The target is a DNA-binding protein from Actinoplanes: MGSRFVGAREIERWFGVSRQRVQQLIARPDWPAPCAVLAMGKIWLHEDIAAWAAEHRPELTPDDDPDDSGRPGA

The starting antibody Fv, numbered sequentially along its heavy (HC) and light (LC) chains: VH: QVQLQQSGPELVKPGASVKISCKASGYTITSRLVSWVKQRPGEGPEWIGRIYPKSGSISSTGKFKDKATLTADKSSNTAYIHLSSLTSEDSAVYFCARGSSKSAEAYWGQGTTLTVSS VL: DIQMTQSPASLSASVGEAVTITCRLSENVDDELAWYQQKQGKSPQLLVYRASNLAEGVPSRFSGSGSGTQFSLKINSLQPEDFGTYYCQHYYLSPHTFGGGTKLEIK

Every structure and every effect on binding described here comes from computation, not experiment.

The first candidate puts phenylalanine in place of HC Tyr27, glutamine in place of HC Arg98 and threonine in place of HC Ser101. The tyrosine rests on target Asp65, the arginine has no steady partner, and the serine shares a backbone hydrogen bond with target Glu59. If these substitutions are made, predicted binding falls below that of the parent, the best design so far. No reliable pose emerges, and the loss cannot be assigned to any one change.

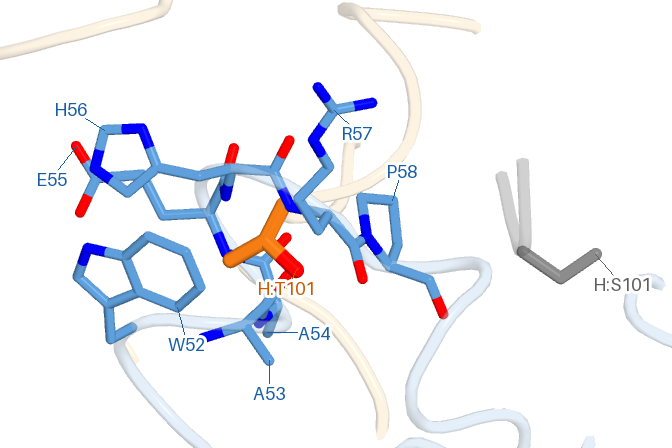
Threonine (orange) in place of HC Ser101 (gray), overlaid on the parent's pose, with target Trp52 to Pro58 in blue. In every panel, a dashed line is a polar contact in that particular model; the text follows the consensus of the predictions, so the two can differ.

The next candidate combines phenylalanine in place of HC Leu33, tyrosine in place of HC Lys102 and histidine in place of LC Tyr91. The old residues respectively pack against target Ala54 and Glu55, graze target Pro58 and Glu59, and make a backbone hydrogen bond to target His56. Its computed affinity seems lower than the parent's. The complex is too uncertain to suggest why.

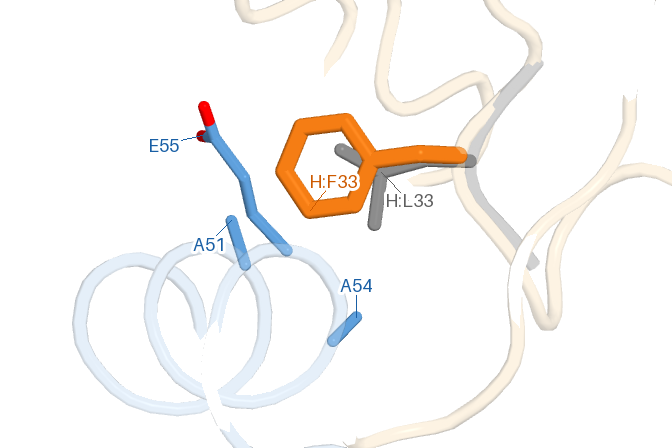
Phenylalanine in place of HC Leu33, overlaid on the parent's pose near target Ala51, Ala54 and Glu55.

Valine in place of HC Leu33 alters only the CDR-H1 residue lying against target Ala54 and Glu55. Against the parent, the prediction is weaker binding. There is no dependable pose, although a shorter side chain may struggle to reach the target helix.

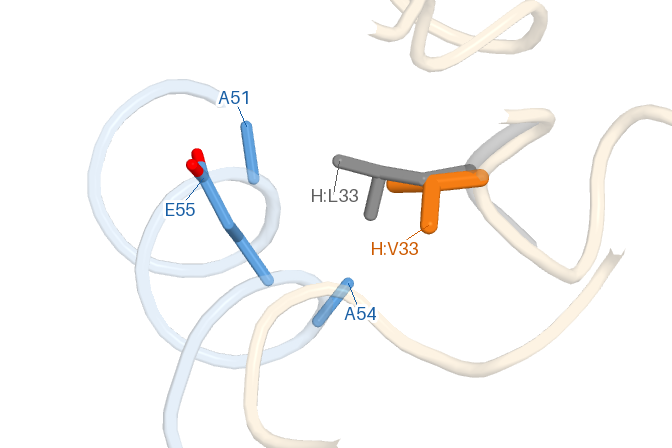
Valine in place of HC Leu33, overlaid on the parent's pose near target Ala51, Ala54 and Glu55.

Phenylalanine in place of LC Leu93 changes a CDR-L3 residue that leans on target Asp30. With this substitution, binding is expected to go down. The binder cannot be placed confidently, but a large nonpolar ring plausibly offers little to a carboxylate.

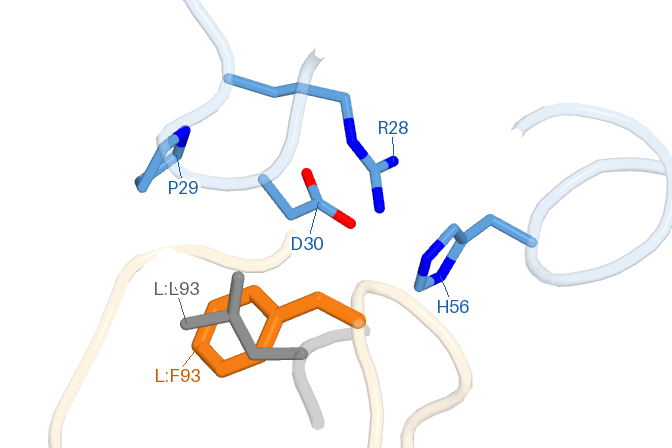
Phenylalanine in place of LC Leu93, near target Arg28, Pro29, Asp30 and His56.

Another candidate has threonine in place of HC Ser103, lysine in place of HC Tyr107 and lysine in place of LC Leu93. In CDR-H3, the serine brushes target Pro58 and the tyrosine has no steady contact, while the leucine meets target Asp30. Modelled affinity appears higher, and this candidate becomes the parent. In a shifted pose, HC Thr103 hydrogen-bonds to target Asp63, LC Lys93 grazes target His56, and HC Lys107 has no steady partner. HC Ser31 gains a bond to the backbone of target Asp63 as HC Ser101 loses its bond to target Glu59. Added positive charge probably suits this acidic surface, though the three effects are not separated here.

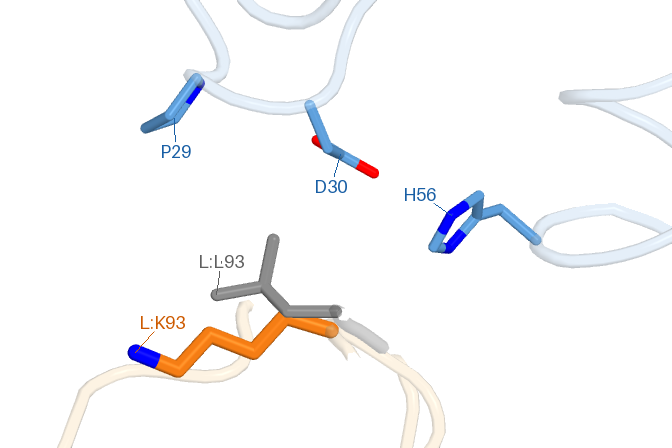
Lysine in place of LC Leu93, near target Pro29, Asp30 and His56.

Tyrosine in place of HC Arg32 replaces a CDR-H1 residue that forms a salt bridge with target Asp63 and hydrogen-bonds to target Thr61 and the backbone at Pro58 and Thr61. Relative to the parent, predicted binding is far worse. No trustworthy pose results; a neutral phenol presumably cannot match arginine's charge and multiple hydrogen-bond donors.

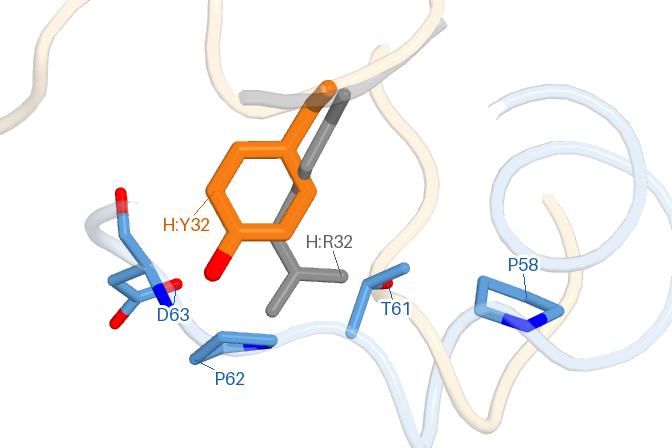
Tyrosine in place of HC Arg32, overlaid on the parent's pose near target Pro58, Thr61 and Asp63.

Glutamate in place of HC Arg50 reverses the charge of the CDR-H2 residue paired with target Glu55. If it is introduced, computed binding drops sharply. The pose is unresolved, but exchanging a salt bridge for two neighboring acids is a likely cause.

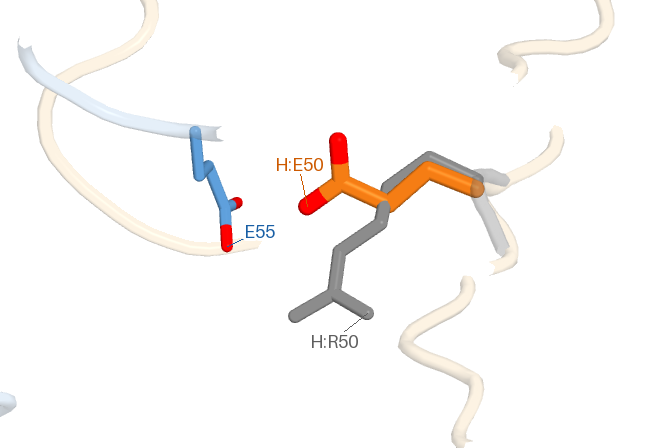
Glutamate in place of HC Arg50, overlaid on the parent's pose beside target Glu55.

Histidine in place of LC Tyr91 now comes alone. The CDR-L3 tyrosine packs against target His56 and makes a backbone hydrogen bond to it. Predicted affinity seems higher than the parent's, and the substitution is carried forward. Both contacts persist, while HC Ser31 loses its bond to target Asp63. The smaller ring may fit more comfortably, but the contacts do not explain the gain.

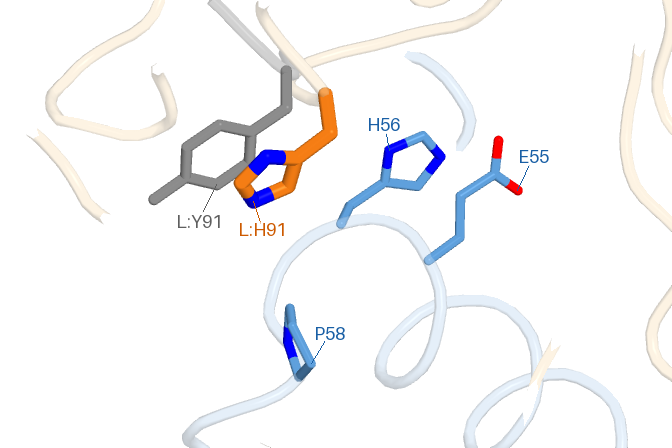
Histidine in place of LC Tyr91, near target Glu55, His56 and Pro58.

Valine in place of HC Leu33 returns on this parent, where leucine still spans target Ala54 and Glu55. The computed comparison gives weaker binding. Valine reaches only target Ala54, the pose moves, and HC Arg32 loses its salt bridge to target Asp63. Both valine candidates suggest that leucine's extra length matters.

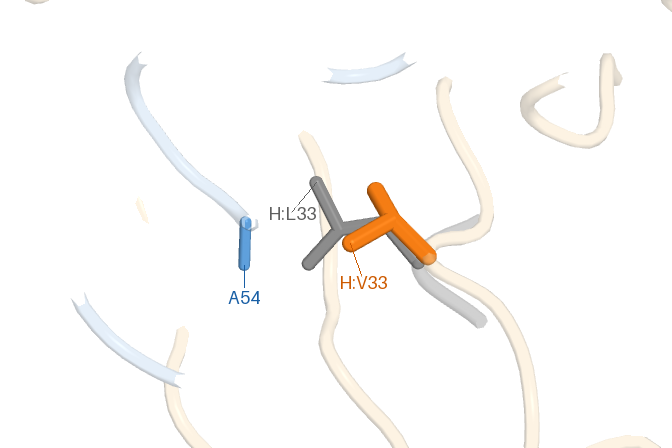
Valine in place of HC Leu33 beside target Ala54, with the parent overlaid on the new pose.

Arginine in place of HC Ser31 lengthens a CDR-H1 residue that currently has no steady contact. When it is applied, predicted binding stays about level, and the parent is retained. The arginine hydrogen-bonds to the backbone of target Asp64, a gain perhaps offset by the cost of ordering a flexible side chain.

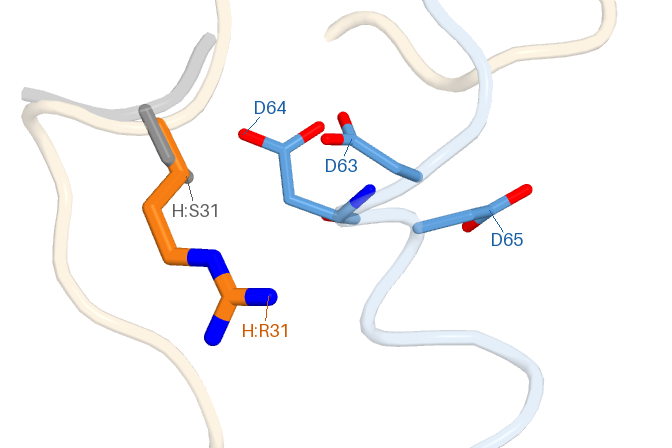
Arginine in place of HC Ser31, near target Asp63, Asp64 and Asp65.

Asparagine in place of HC Lys102 changes a CDR-H3 residue that only skims target Pro58 and Asp68. Modelled affinity appears lower than the parent's. The asparagine bonds to the backbone of target His56 and rests on Pro58, but the pose shifts and LC Glu32 loses its salt bridge to target Arg57. The lost bridge and positive charge may outweigh the local gains.

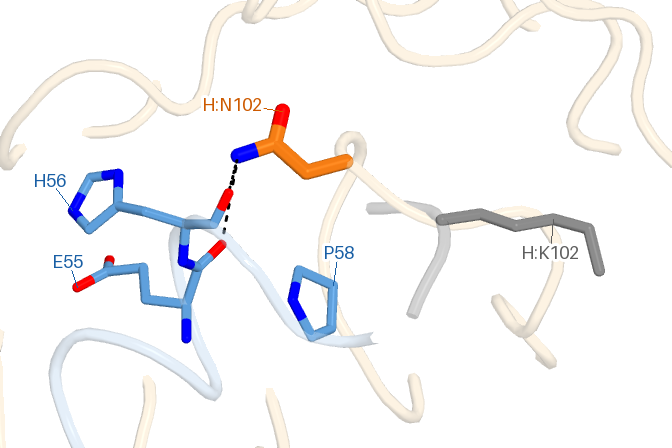
Asparagine in place of HC Lys102 near target Glu55, His56 and Pro58, with the parent overlaid on the new pose.

Threonine in place of HC Tyr52 exchanges the CDR-H2 ring that covers target Ala51 and Ala54. Set beside the parent, this candidate is predicted to bind less well. Threonine scarcely reaches target Ala51, and in the altered pose HC Arg32 trades its bridge with target Asp63 for packing against Asp65. The flat alanine patch probably needs a broad side chain.

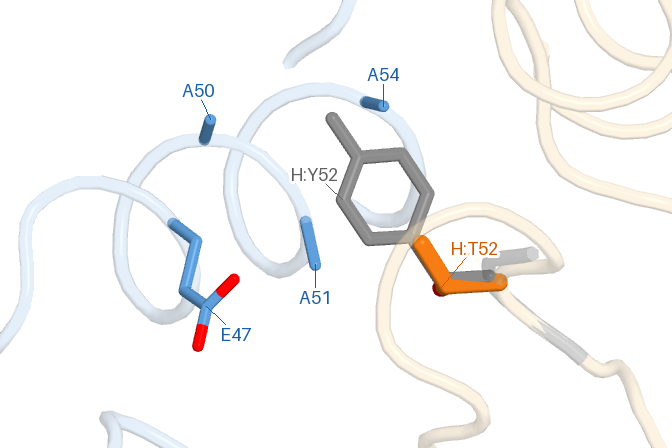
Threonine in place of HC Tyr52, near target Glu47, Ala50, Ala51 and Ala54.

Tyrosine in place of HC Lys107 restores the starting residue where, in the present parent, lysine forms a salt bridge with target Asp67. If this reversal is made, expected binding falls steeply. No reliable pose remains. This isolates one of the three substitutions adopted together and suggests that its charge is valuable.

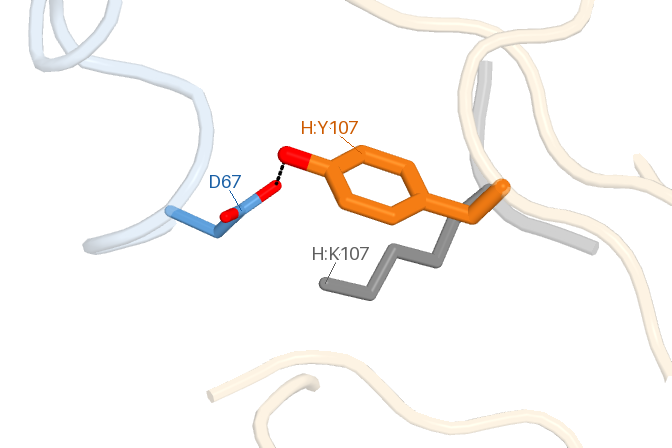
Tyrosine in place of HC Lys107, beside target Asp67.

Asparagine in place of HC Arg50 sets a neutral amide where arginine packs and pairs with target Glu55. Computed affinity seems lower than the parent's. Asparagine hardly meets that glutamate; as the pose adjusts, HC Ser59 hydrogen-bonds to it, and LC Glu32 loses its bridge to target Arg57. The position apparently prefers positive to neutral, and neutral to negative.

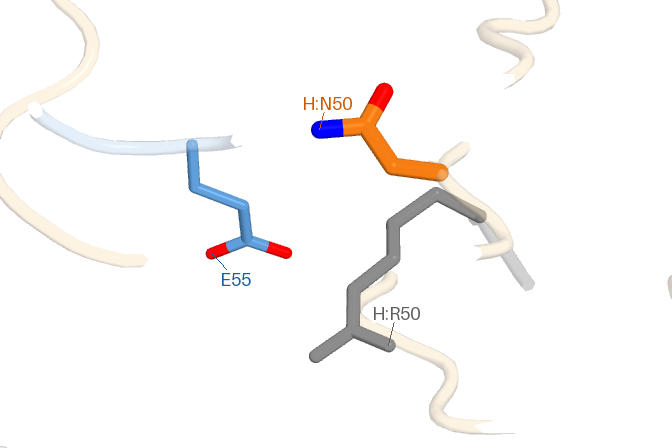
Asparagine in place of HC Arg50, beside target Glu55.

A further candidate carries histidine in place of both HC Arg32 and HC Leu33, with arginine in place of LC Lys93. The old residues respectively bridge to target Asp63 and Asp68, cover target Ala54 and Glu55, and touch target Pro29. Against the parent, the prediction is much weaker binding. No dependable pose is found. Lost salt bridges may contribute, but no substitution can be singled out.

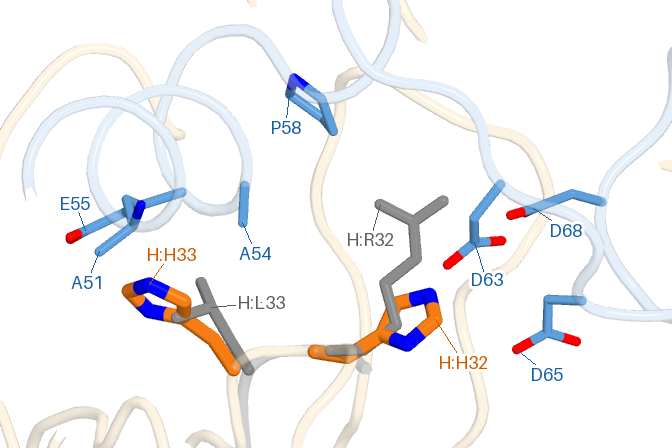
Histidines in place of HC Arg32 and HC Leu33, overlaid on the parent's pose near target Ala54, Glu55, Asp63 and Asp68.

Leucine in place of LC Arg50 changes the CDR-L2 residue lying against target Glu59. With leucine there, modelled binding goes down greatly. The geometry is uncertain, but a nonpolar side chain would forfeit any attraction to the glutamate.

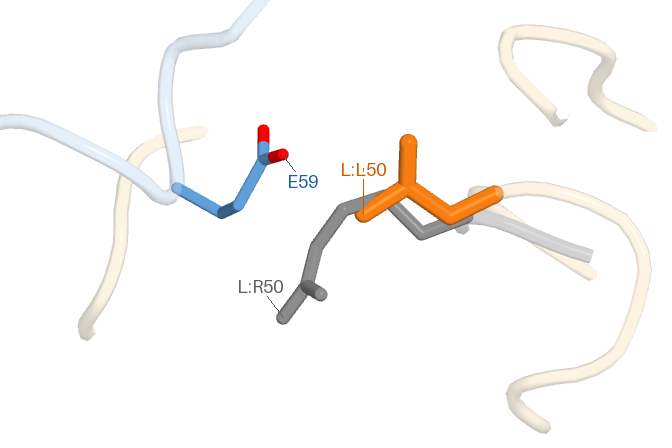
Leucine in place of LC Arg50, beside target Glu59.

Glutamate in place of LC His91 replaces a residue that meets target His56 through packing and a backbone hydrogen bond. Predicted affinity appears far below the parent's, and no convincing pose forms. Unlike tyrosine or histidine, glutamate offers no ring, and it may also repel target Glu55.

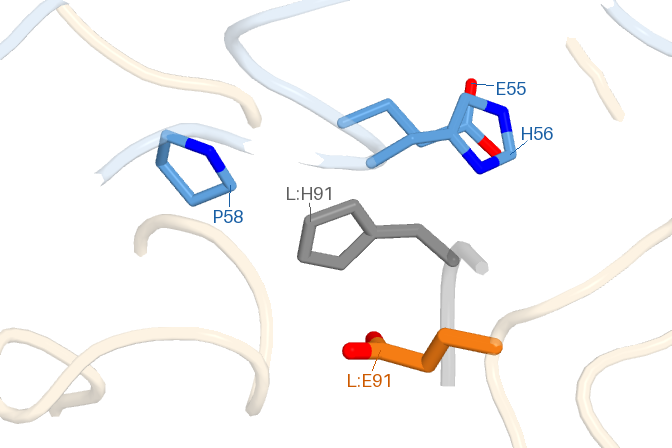
Glutamate in place of LC His91, near target Glu55, His56 and Pro58.

Asparagine in place of HC Ser100 enlarges a CDR-H3 residue in glancing contact with target Pro58 and Asp68. Compared with the parent, computed binding is better, and the substitution is kept. Asparagine packs against target Glu59, and the shifted pose adds hydrogen bonds from HC Arg32 to target Thr61 and from HC Ser101 to target Asp63, plus a salt bridge from HC Lys54 to target Asp65. The benefit may be spread across these contacts.

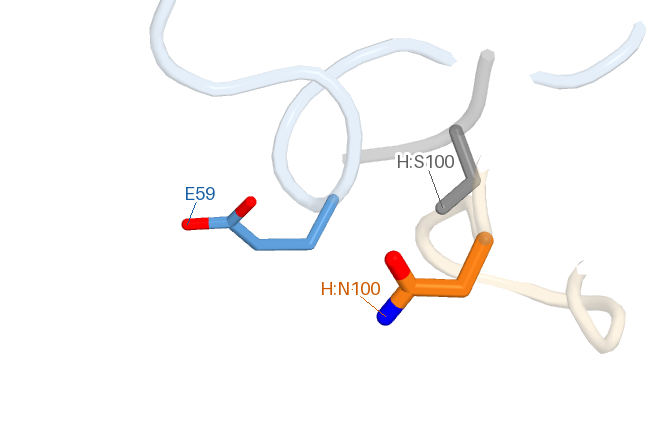
Asparagine in place of HC Ser100 beside target Glu59, with the parent overlaid on the new pose.

This candidate is the best overall, differing from the start by HC Asn100, HC Thr103, HC Lys107, LC His91 and LC Lys93. It is predicted to bind far better than the starting design, with moderate confidence in the modelled interface.

Its sequence: VH: QVQLQQSGPELVKPGASVKISCKASGYTITSRLVSWVKQRPGEGPEWIGRIYPKSGSISSTGKFKDKATLTADKSSNTAYIHLSSLTSEDSAVYFCARGNSKTAEAKWGQGTTLTVSS VL: DIQMTQSPASLSASVGEAVTITCRLSENVDDELAWYQQKQGKSPQLLVYRASNLAEGVPSRFSGSGSGTQFSLKINSLQPEDFGTYYCQHHYKSPHTFGGGTKLEIK

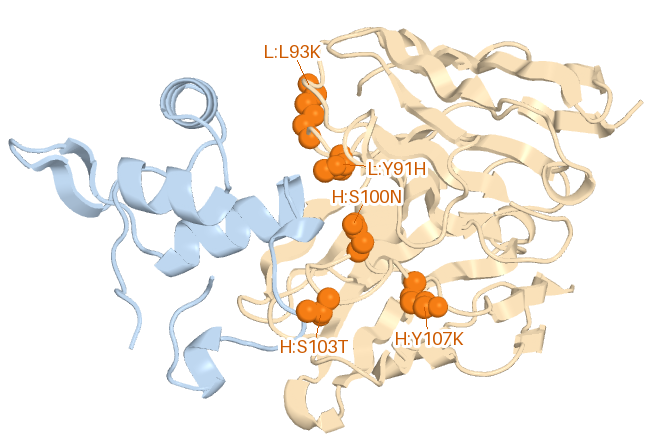
The final complex, with the target pale blue, the binder pale orange and the substituted side chains as orange spheres.

The predictions favor a binder that meets the target's acidic stretch, from Glu55 to Asp68, with positive charges and hydrogen-bond donors. HC Arg50 faces target Glu55, LC Arg50 faces target Glu59, and HC Arg32 holds the target around Pro58 and Thr61. HC Lys107 is also favored, although its salt bridge appears in only some poses. The polar HC Asn100 and HC Thr103 meet target Glu59 and Asp63, though the threonine is never tested alone. Acidic residues sit opposite the target's arginines, as with LC Asp31 and LC Glu32 at target Arg57, pairings likewise untested by substitution.

Along the target helix, the predictions favor matching shape: the reach of HC Leu33 over target Ala54 and Glu55, the broad ring of HC Tyr52 over target Ala51 and Ala54, and the compact ring of LC His91 against target His56. They argue against shortening these packing residues, removing the positive charges, placing an acid near target Glu55, or assuming that one more hydrogen bond will strengthen the whole interface.